Researcher: The target is a YopX family protein from Paenibacillus, possibly a single domain of it.

Its sequence is: MNIKAPRAWYKPLGVMIQPESVESINFETKVIGVYMVIDGRGFHRLRLSDFELMWPVGISDMNGKAMYQKDIMKVPDLYETPENTQMTYHNAIIDFSSYTFWLGNDPLYEDADYISAECEIIGNVYENPELAPKEGADKHEPV

The starting minibinder, 84 residues long, is: SKKLKKLYQNLILEFEFLVELIKLFFAVLKQIKNDKSLSEEEKEKKIEKLKKLFKGGVESILEEIANLEKQIEEREENDDDDDN

This is the structural model for those sequences.
């Protein structure tokens, strides 16, 4: 089994740590070891509770980029009207709840092949809060 | 005791976390100040946000230090009741 490291957001400084820079996580001592790009990849042992961890989904987006919890996805709308043939899109967040991943309100793994083929990572909720869908705004059928 | 030893270990860790946070704060601050792609107005906004986040992070660590110190004091008082 190959367990990949999470992406980690350091709340006290608003700094994102990429998975490859997460050296270790000790859940017993609650210490996380990271390499910080900001100081030339210096090694730091930091307080785990100061991080938001984002676990990998295990699939890639349409551009081959690995998907993580709290990514913001650009998702094609599923309906087109006969009068409008233009493709339209909405933003959805990857979330984890009830023991599985969700893309917006839909269980992610039910449509994994479609999501990997047609959806694009455009940011994440910590670095790009402006791209996140408004709560409840996109819970209805697309226009 | 084993529990008292753990409390002291956690206290030491919190101080280490505080030191690391302070060091990283100045590294982030330096990066913002040296970022040629940012206007002076953009730099000031980023620094203001950084200081607010940092203050919250420091306060959180100091709160846990105070909590640990209180627990250590309580346990040392109880453990010393039997000493002459």
């Amino acid at each position: 089994m190959n367990i990949k490291a999470p992406r980690a957001w350091y709340k006290p400084l608003g700094v994102m740590i990429q998975p490859e820079s997460v050296e270790s996580i000790n859940f017993e001592t609650k210490v996380i070891g990271v390499y910080m790009v900001i100081d030339g990849r210096g090694f730091h042992r930091l307080r785990l509770s100061d991080f938001e961890l984002m676990w990998p989904v295990g699939i890639s987006d349409m551009n081959g980029k690995a998907m993580y919890q709290k990514d913001i996805m650009k998702v094609p709308d599923l309906y087109e009207t006969p009068e409008n043939t233009q493709m339209t899109y909405h933003n959805a967040i990857i979330d984890f709840s009830s023991y599985t991943f969700w893309l917006g309100n839909d269980p992610l793994y039910e449509d994994a092949d479609y999501i990997s083929a047609e959806c694009e990572i455009i940011g994440n909720v910590y670095e790009n809060p402006e791209l996140a869908p408004k709560e409840g705004a996109d819970k209805h059928e697309p226009v | 005791s084993k529990k008292l030893k753990k409390l002291y270990q956690n206290l030491i860790l919190e101080f280490e976390f505080l030191v690391e946070l302070i060091k990283l704060f100045f590294a982030v601050l330096k990066q913002i100040k040296n970022d040629k792609s940012l206007s002076e107005e953009e730099k000031e906004k980023k620094i203001e946000k950084l200081k607010k986040l940092f203050k919250g992070g420091v306060e959180s660590i100091l709160e846990e230090i105070a909590n640990l110190e209180k627990q250590i004091e309580e346990r040392e008082e109880n453990d010393d009741d039997d000493d002459n």

Where do they meet?

Modeller: The target offers strand residues, including Y10, V31, M36 and H44 through R47, along with loop residues P12, L13 and I38. The binder lays two helices against this site. All structures and outcomes here are computed, and none has experimental confirmation.

Researcher: Binder residues G56 and L62, in helix 2, make no steady target contact. If the binder carried G56E+L62K, would its binding get stronger?

Modeller: Yes, it is predicted to get stronger, and this candidate becomes the running best. Neither new residue holds a target contact. Glutamate may steady the helix better than glycine, or lysine may suit the surface better than leucine, but their effects can't be separated.

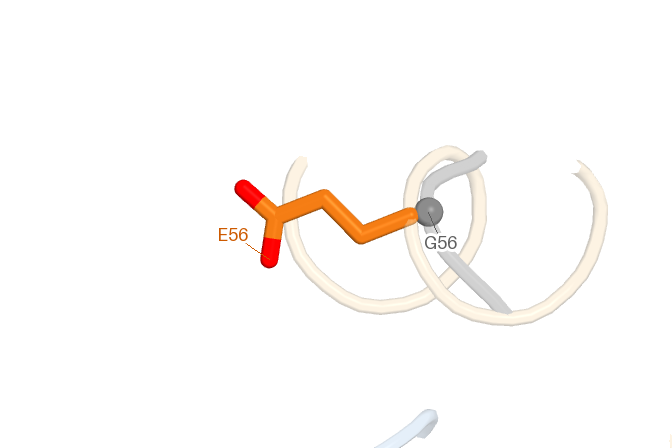
G56E has no target residue near enough to draw; close-ups show old side chains in gray, new ones in orange and target residues in blue. Dashes in these pictures mark polar contacts in a single prediction; the discussion ignores those that don't recur across predictions.

Researcher: With E56 clear of the target, does E56A weaken the interaction?

Modeller: No, the modelled interaction is essentially unaffected, and E56 stays. Alanine makes no steady contact either, so the charge seems dispensable.

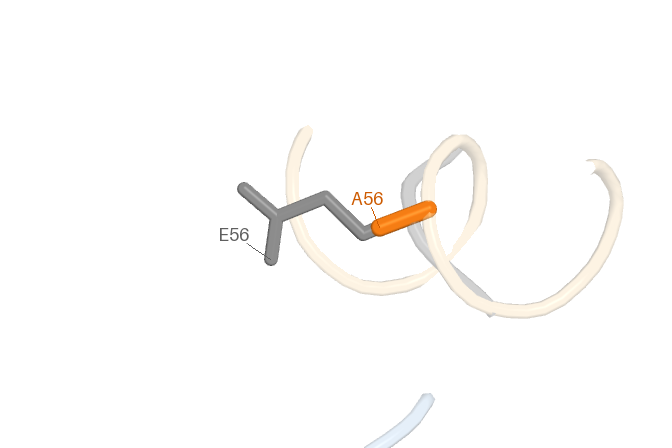
E56A is shown with no target residue in range.

Researcher: In binder helix 1, F17 rests on target V31, L46 and R47, and L21 on target Y10, P12 and L13. Would F17Y+L21A make binding worse or better?

Modeller: Far worse, by prediction. The binder can't be placed reliably, so the new contacts are unknown. Adding a hydroxyl and shortening a leucine could each disturb hydrophobic packing.

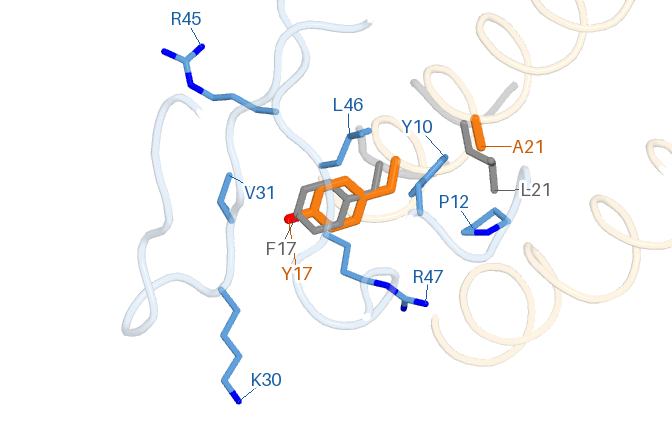
F17Y+L21A is shown with target Y10, P12, K30, V31, R45, L46 and R47.

Researcher: Binder L53, in helix 2, only grazes the target from K11 to G14. Is L53N worth pursuing?

Modeller: Yes, it is predicted to bind better and joins the running best. Asparagine settles against target P12. A compact polar side chain may fit beside this loop more comfortably than leucine.

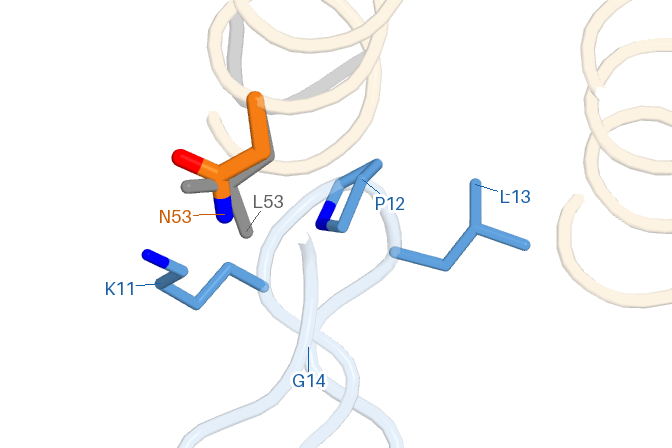
L53N is shown with target K11, P12, L13 and G14.

Researcher: Binder F17 now lies against target V31, R45, L46 and R47. With F17Y alone, would binding get stronger?

Modeller: No, it is predicted to weaken greatly. Tyrosine keeps L46 and R47 but loses V31 and R45, and binder S60 loses its backbone hydrogen bond to R47. The hydroxyl needs room and a polar partner, so it probably displaces the ring.

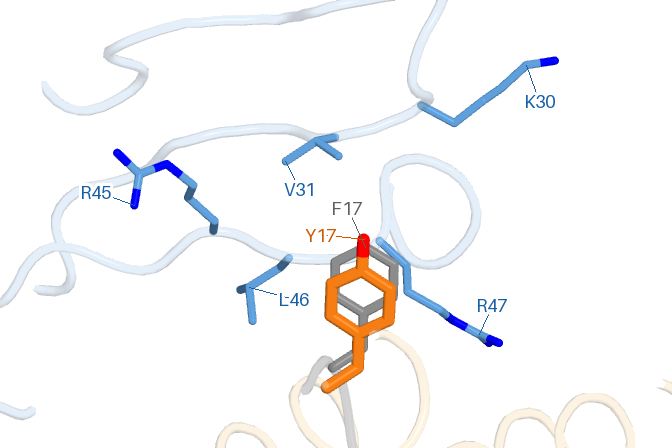
F17Y is shown with target K30, V31, R45, L46 and R47.

Researcher: Binder N53 sits against target P12. Does N53Q weaken the interaction?

Modeller: Yes, the computed interaction weakens. Glutamine still meets P12, but binder F17 loses target R45. The extra methylene may shift how the binder sits.

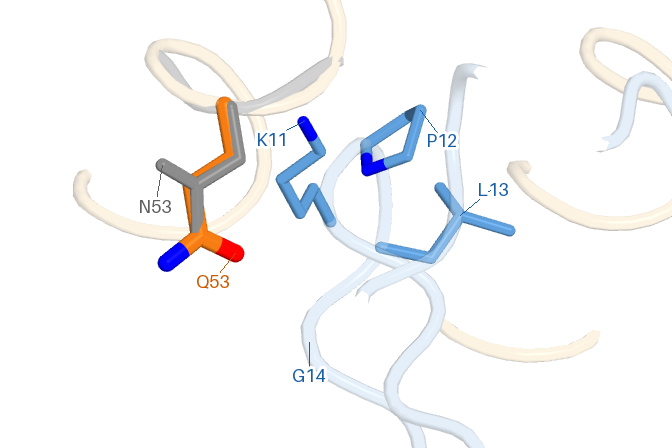
N53Q is shown with target K11, P12, L13 and G14.

Researcher: Binder V28, in helix 1, touches target L13 and I38, while D79, in a binder loop, has no steady partner. Would V28K+D79P make binding worse or better?

Modeller: Worse, as modelled. K28 keeps I38 but trades L13 for target V15. Binder L24 gains I38, while binder Q31 loses it and binder F54 loses L13. Lysine may suit this hydrophobic patch poorly, though the proline could also contribute.

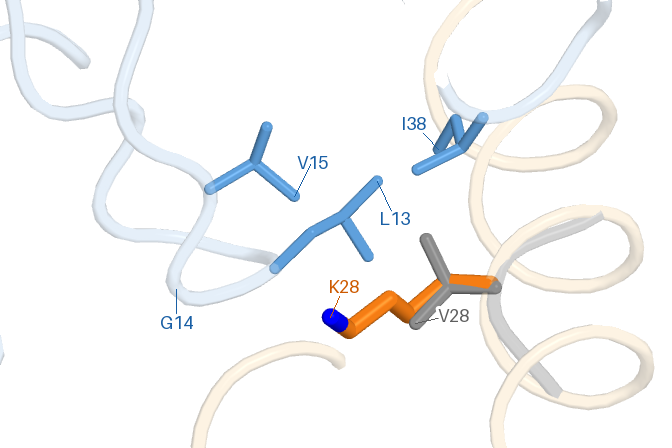
V28K is shown with target L13, G14, V15 and I38.

Researcher: Start again from V28 on target L13 and I38. Binder E42, in helix 2, has no lasting target contact. Is V28K+E42Q worth pursuing?

Modeller: No, it is expected to bind worse. K28 again exchanges L13 for V15, and binder L24 picks up I38. The repetition casts suspicion on lysine without isolating it.

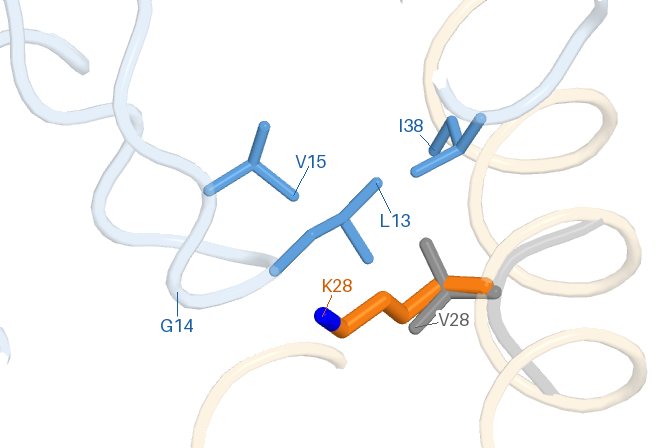
V28K appears beside target L13, G14, V15 and I38.

Researcher: Binder E64, in helix 2, just brushes target R47. If the binder carried E64K, would binding get stronger?

Modeller: No, predicted binding weakens instead. Lysine also only brushes R47, so contacts don't explain it. Charges act across a gap, however, and attraction to the arginine may have become repulsion.

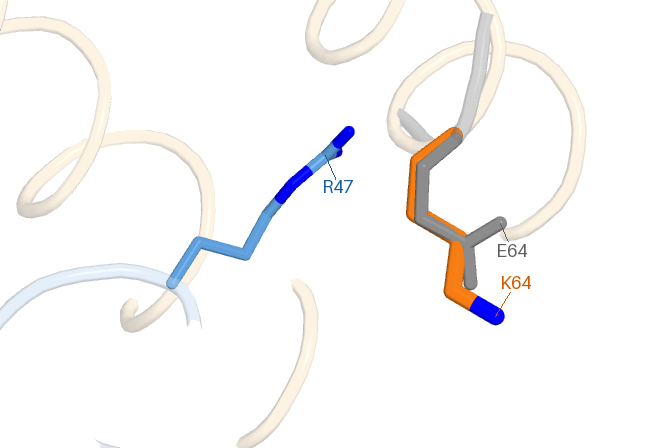
E64K is shown with target R47.

Researcher: Binder E63, in helix 2, holds no target contact, and V28 still rests on target L13 and I38. Does V28K+E63K weaken the interaction?

Modeller: Yes, it weakens in the prediction. K28 meets target V15 and I38, binder L24 gains I38, and binder F17 loses target R45. Leaving L13 may be costly, but so may the charge reversal at 63.

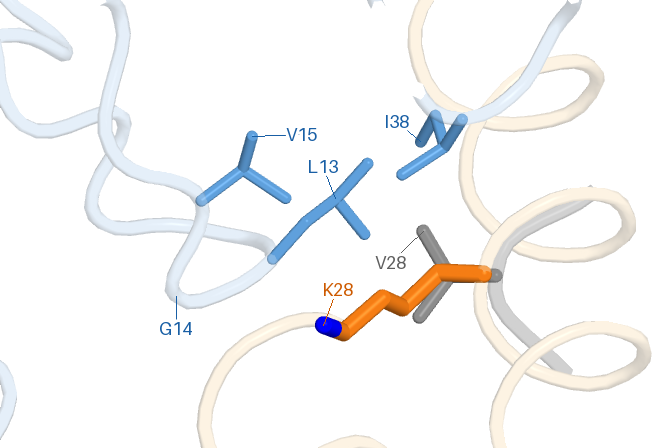
V28K is drawn with target L13, G14, V15 and I38.

Researcher: Binder V19, in helix 1, has no steady target partner, unlike V28 with its L13 and I38 contacts. Would V19A+V28K make binding worse or better?

Modeller: Neither, by prediction, so the running best stands. K28 again lies on V15 and I38, binder L24 gains I38, and binder F54 loses L13. Alanine favors helices more than valine and might offset a cost of lysine, but the contacts don't explain the different outcome.

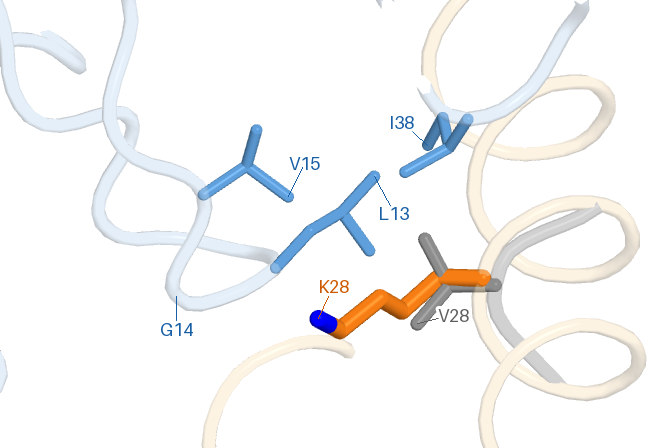
V28K is shown near target L13, G14, V15 and I38.

Researcher: Binder L24, in helix 1, nestles against target M36, H44 and L46. Is L24Y worth pursuing?

Modeller: No, it is predicted to bind far worse. No dependable arrangement of the complex emerges, so I can't describe new contacts. Tyrosine is plausibly too bulky for the space leucine fills.

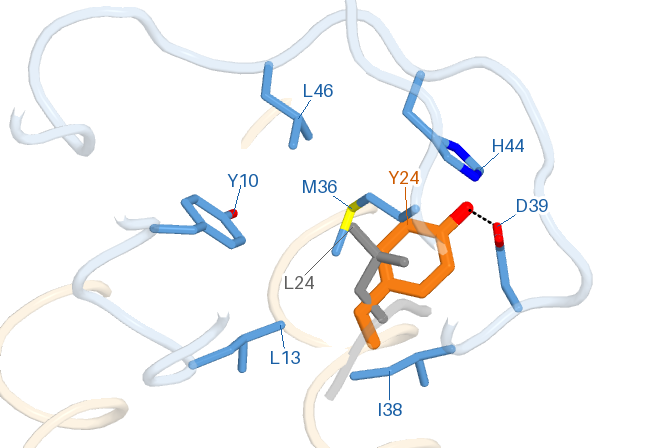
L24Y is shown with target Y10, L13, M36, I38, D39, H44 and L46.

Researcher: Return to binder N53, against target P12. With N53K, would binding get stronger?

Modeller: No, it is expected to weaken. Lysine retains P12, as glutamine does, so touching the proline seems insufficient. Asparagine's combination of shortness and polarity may explain its advantage over both, and over leucine.

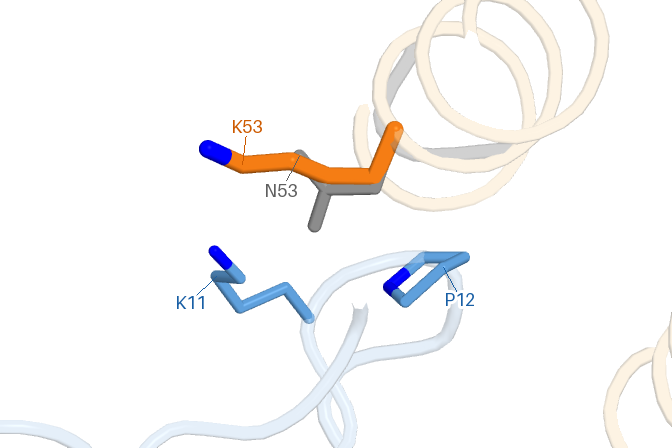
N53K is shown with target K11 and P12.

Researcher: Binder E20, in helix 1, hydrogen bonds to target H44 and leans on L46. Does E20V weaken the interaction?

Modeller: No, the computed interaction is essentially unaffected, and E20 stays. Valine touches H44 and L46 without the hydrogen bond. Binder L24 trades target L46 for D39, while binder F17 and A27 lose target V31 and I38, respectively. Valine's nonpolar contact may compensate for the losses.

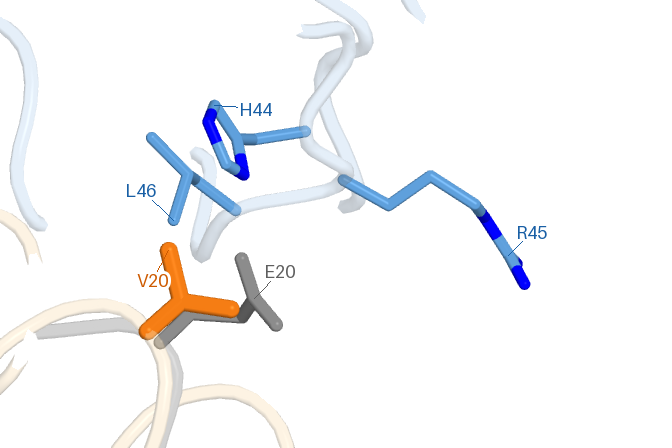
E20V is shown with target H44, R45 and L46.

Researcher: Binder L50, in helix 2, contacts target L13. Would L50F make binding worse or better?

Modeller: Worse, as predicted. Phenylalanine keeps L13, but binder N53 loses target P12 and binder F54 loses L13. The larger ring may push its neighbors off the loop.

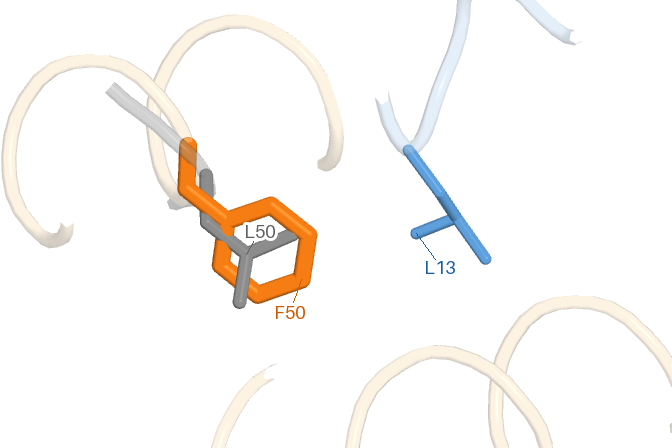
L50F is shown with target L13.

Researcher: In binder helix 1, E14 forms a salt bridge with target R47, and F17 covers target V31, R45, L46 and R47. Is E14D+F17L worth pursuing?

Modeller: No, modelled binding is far worse. D14 holds no contact, and L17 keeps only L46 and R47. Binder E64 gains a salt bridge to R47, but S60 loses its backbone hydrogen bond there, and F54 loses target L13. Aspartate may be too short and leucine too small, though neither can be blamed separately.

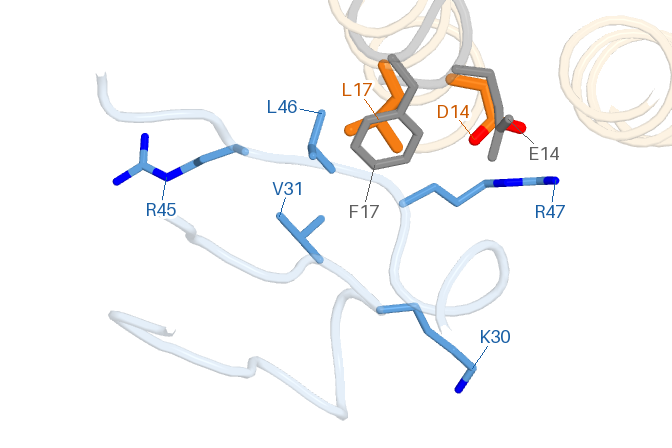
E14D+F17L is shown with target K30, V31, R45, L46 and R47.

Researcher: Which design comes out best overall?

Modeller: The one carrying L53N+G56E+L62K, which is predicted to bind far better than the start, with a confidently modelled interface.

Its sequence is: SKKLKKLYQNLILEFEFLVELIKLFFAVLKQIKNDKSLSEEEKEKKIEKLKKNFKEGVESIKEEIANLEKQIEEREENDDDDDN

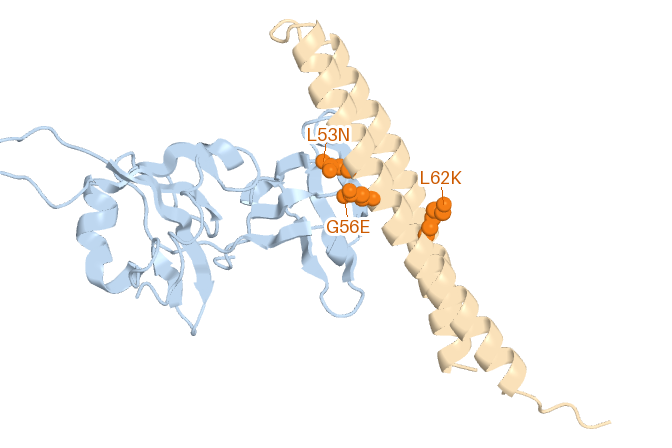
The final complex shows the target in pale blue and the binder in pale orange, with the side chains from L53N+G56E+L62K as orange spheres.

Researcher: What does this target want from a binder?

Modeller: The predictions favor a closely fitted hydrophobic face on helix 1. That means phenylalanine at binder 17 against target V31 and R45 through R47, and leucine at 24 against target M36, H44 and L46. Binder L21 and V28 extend this face toward the target loops, although neither is changed alone.

On helix 2, they favor leucine at 50 against target L13 and a short, polar asparagine at 53 against target P12, beside the backbone hydrogen bond from binder F54. Around target R47, they favor retaining binder E14's salt bridge, S60's hydrogen bonding and glutamate at 64. Away from the interface, G56E+L62K helps as a pair. Alanine is tolerated at 56, as is valine at interface position 20.

They argue against larger aromatics at 17, 24 and 50, longer side chains at 53, lysine at 64, and shrinking 14 and 17 together. Lysine at 28 also looks best avoided, since no combination containing it improves predicted binding.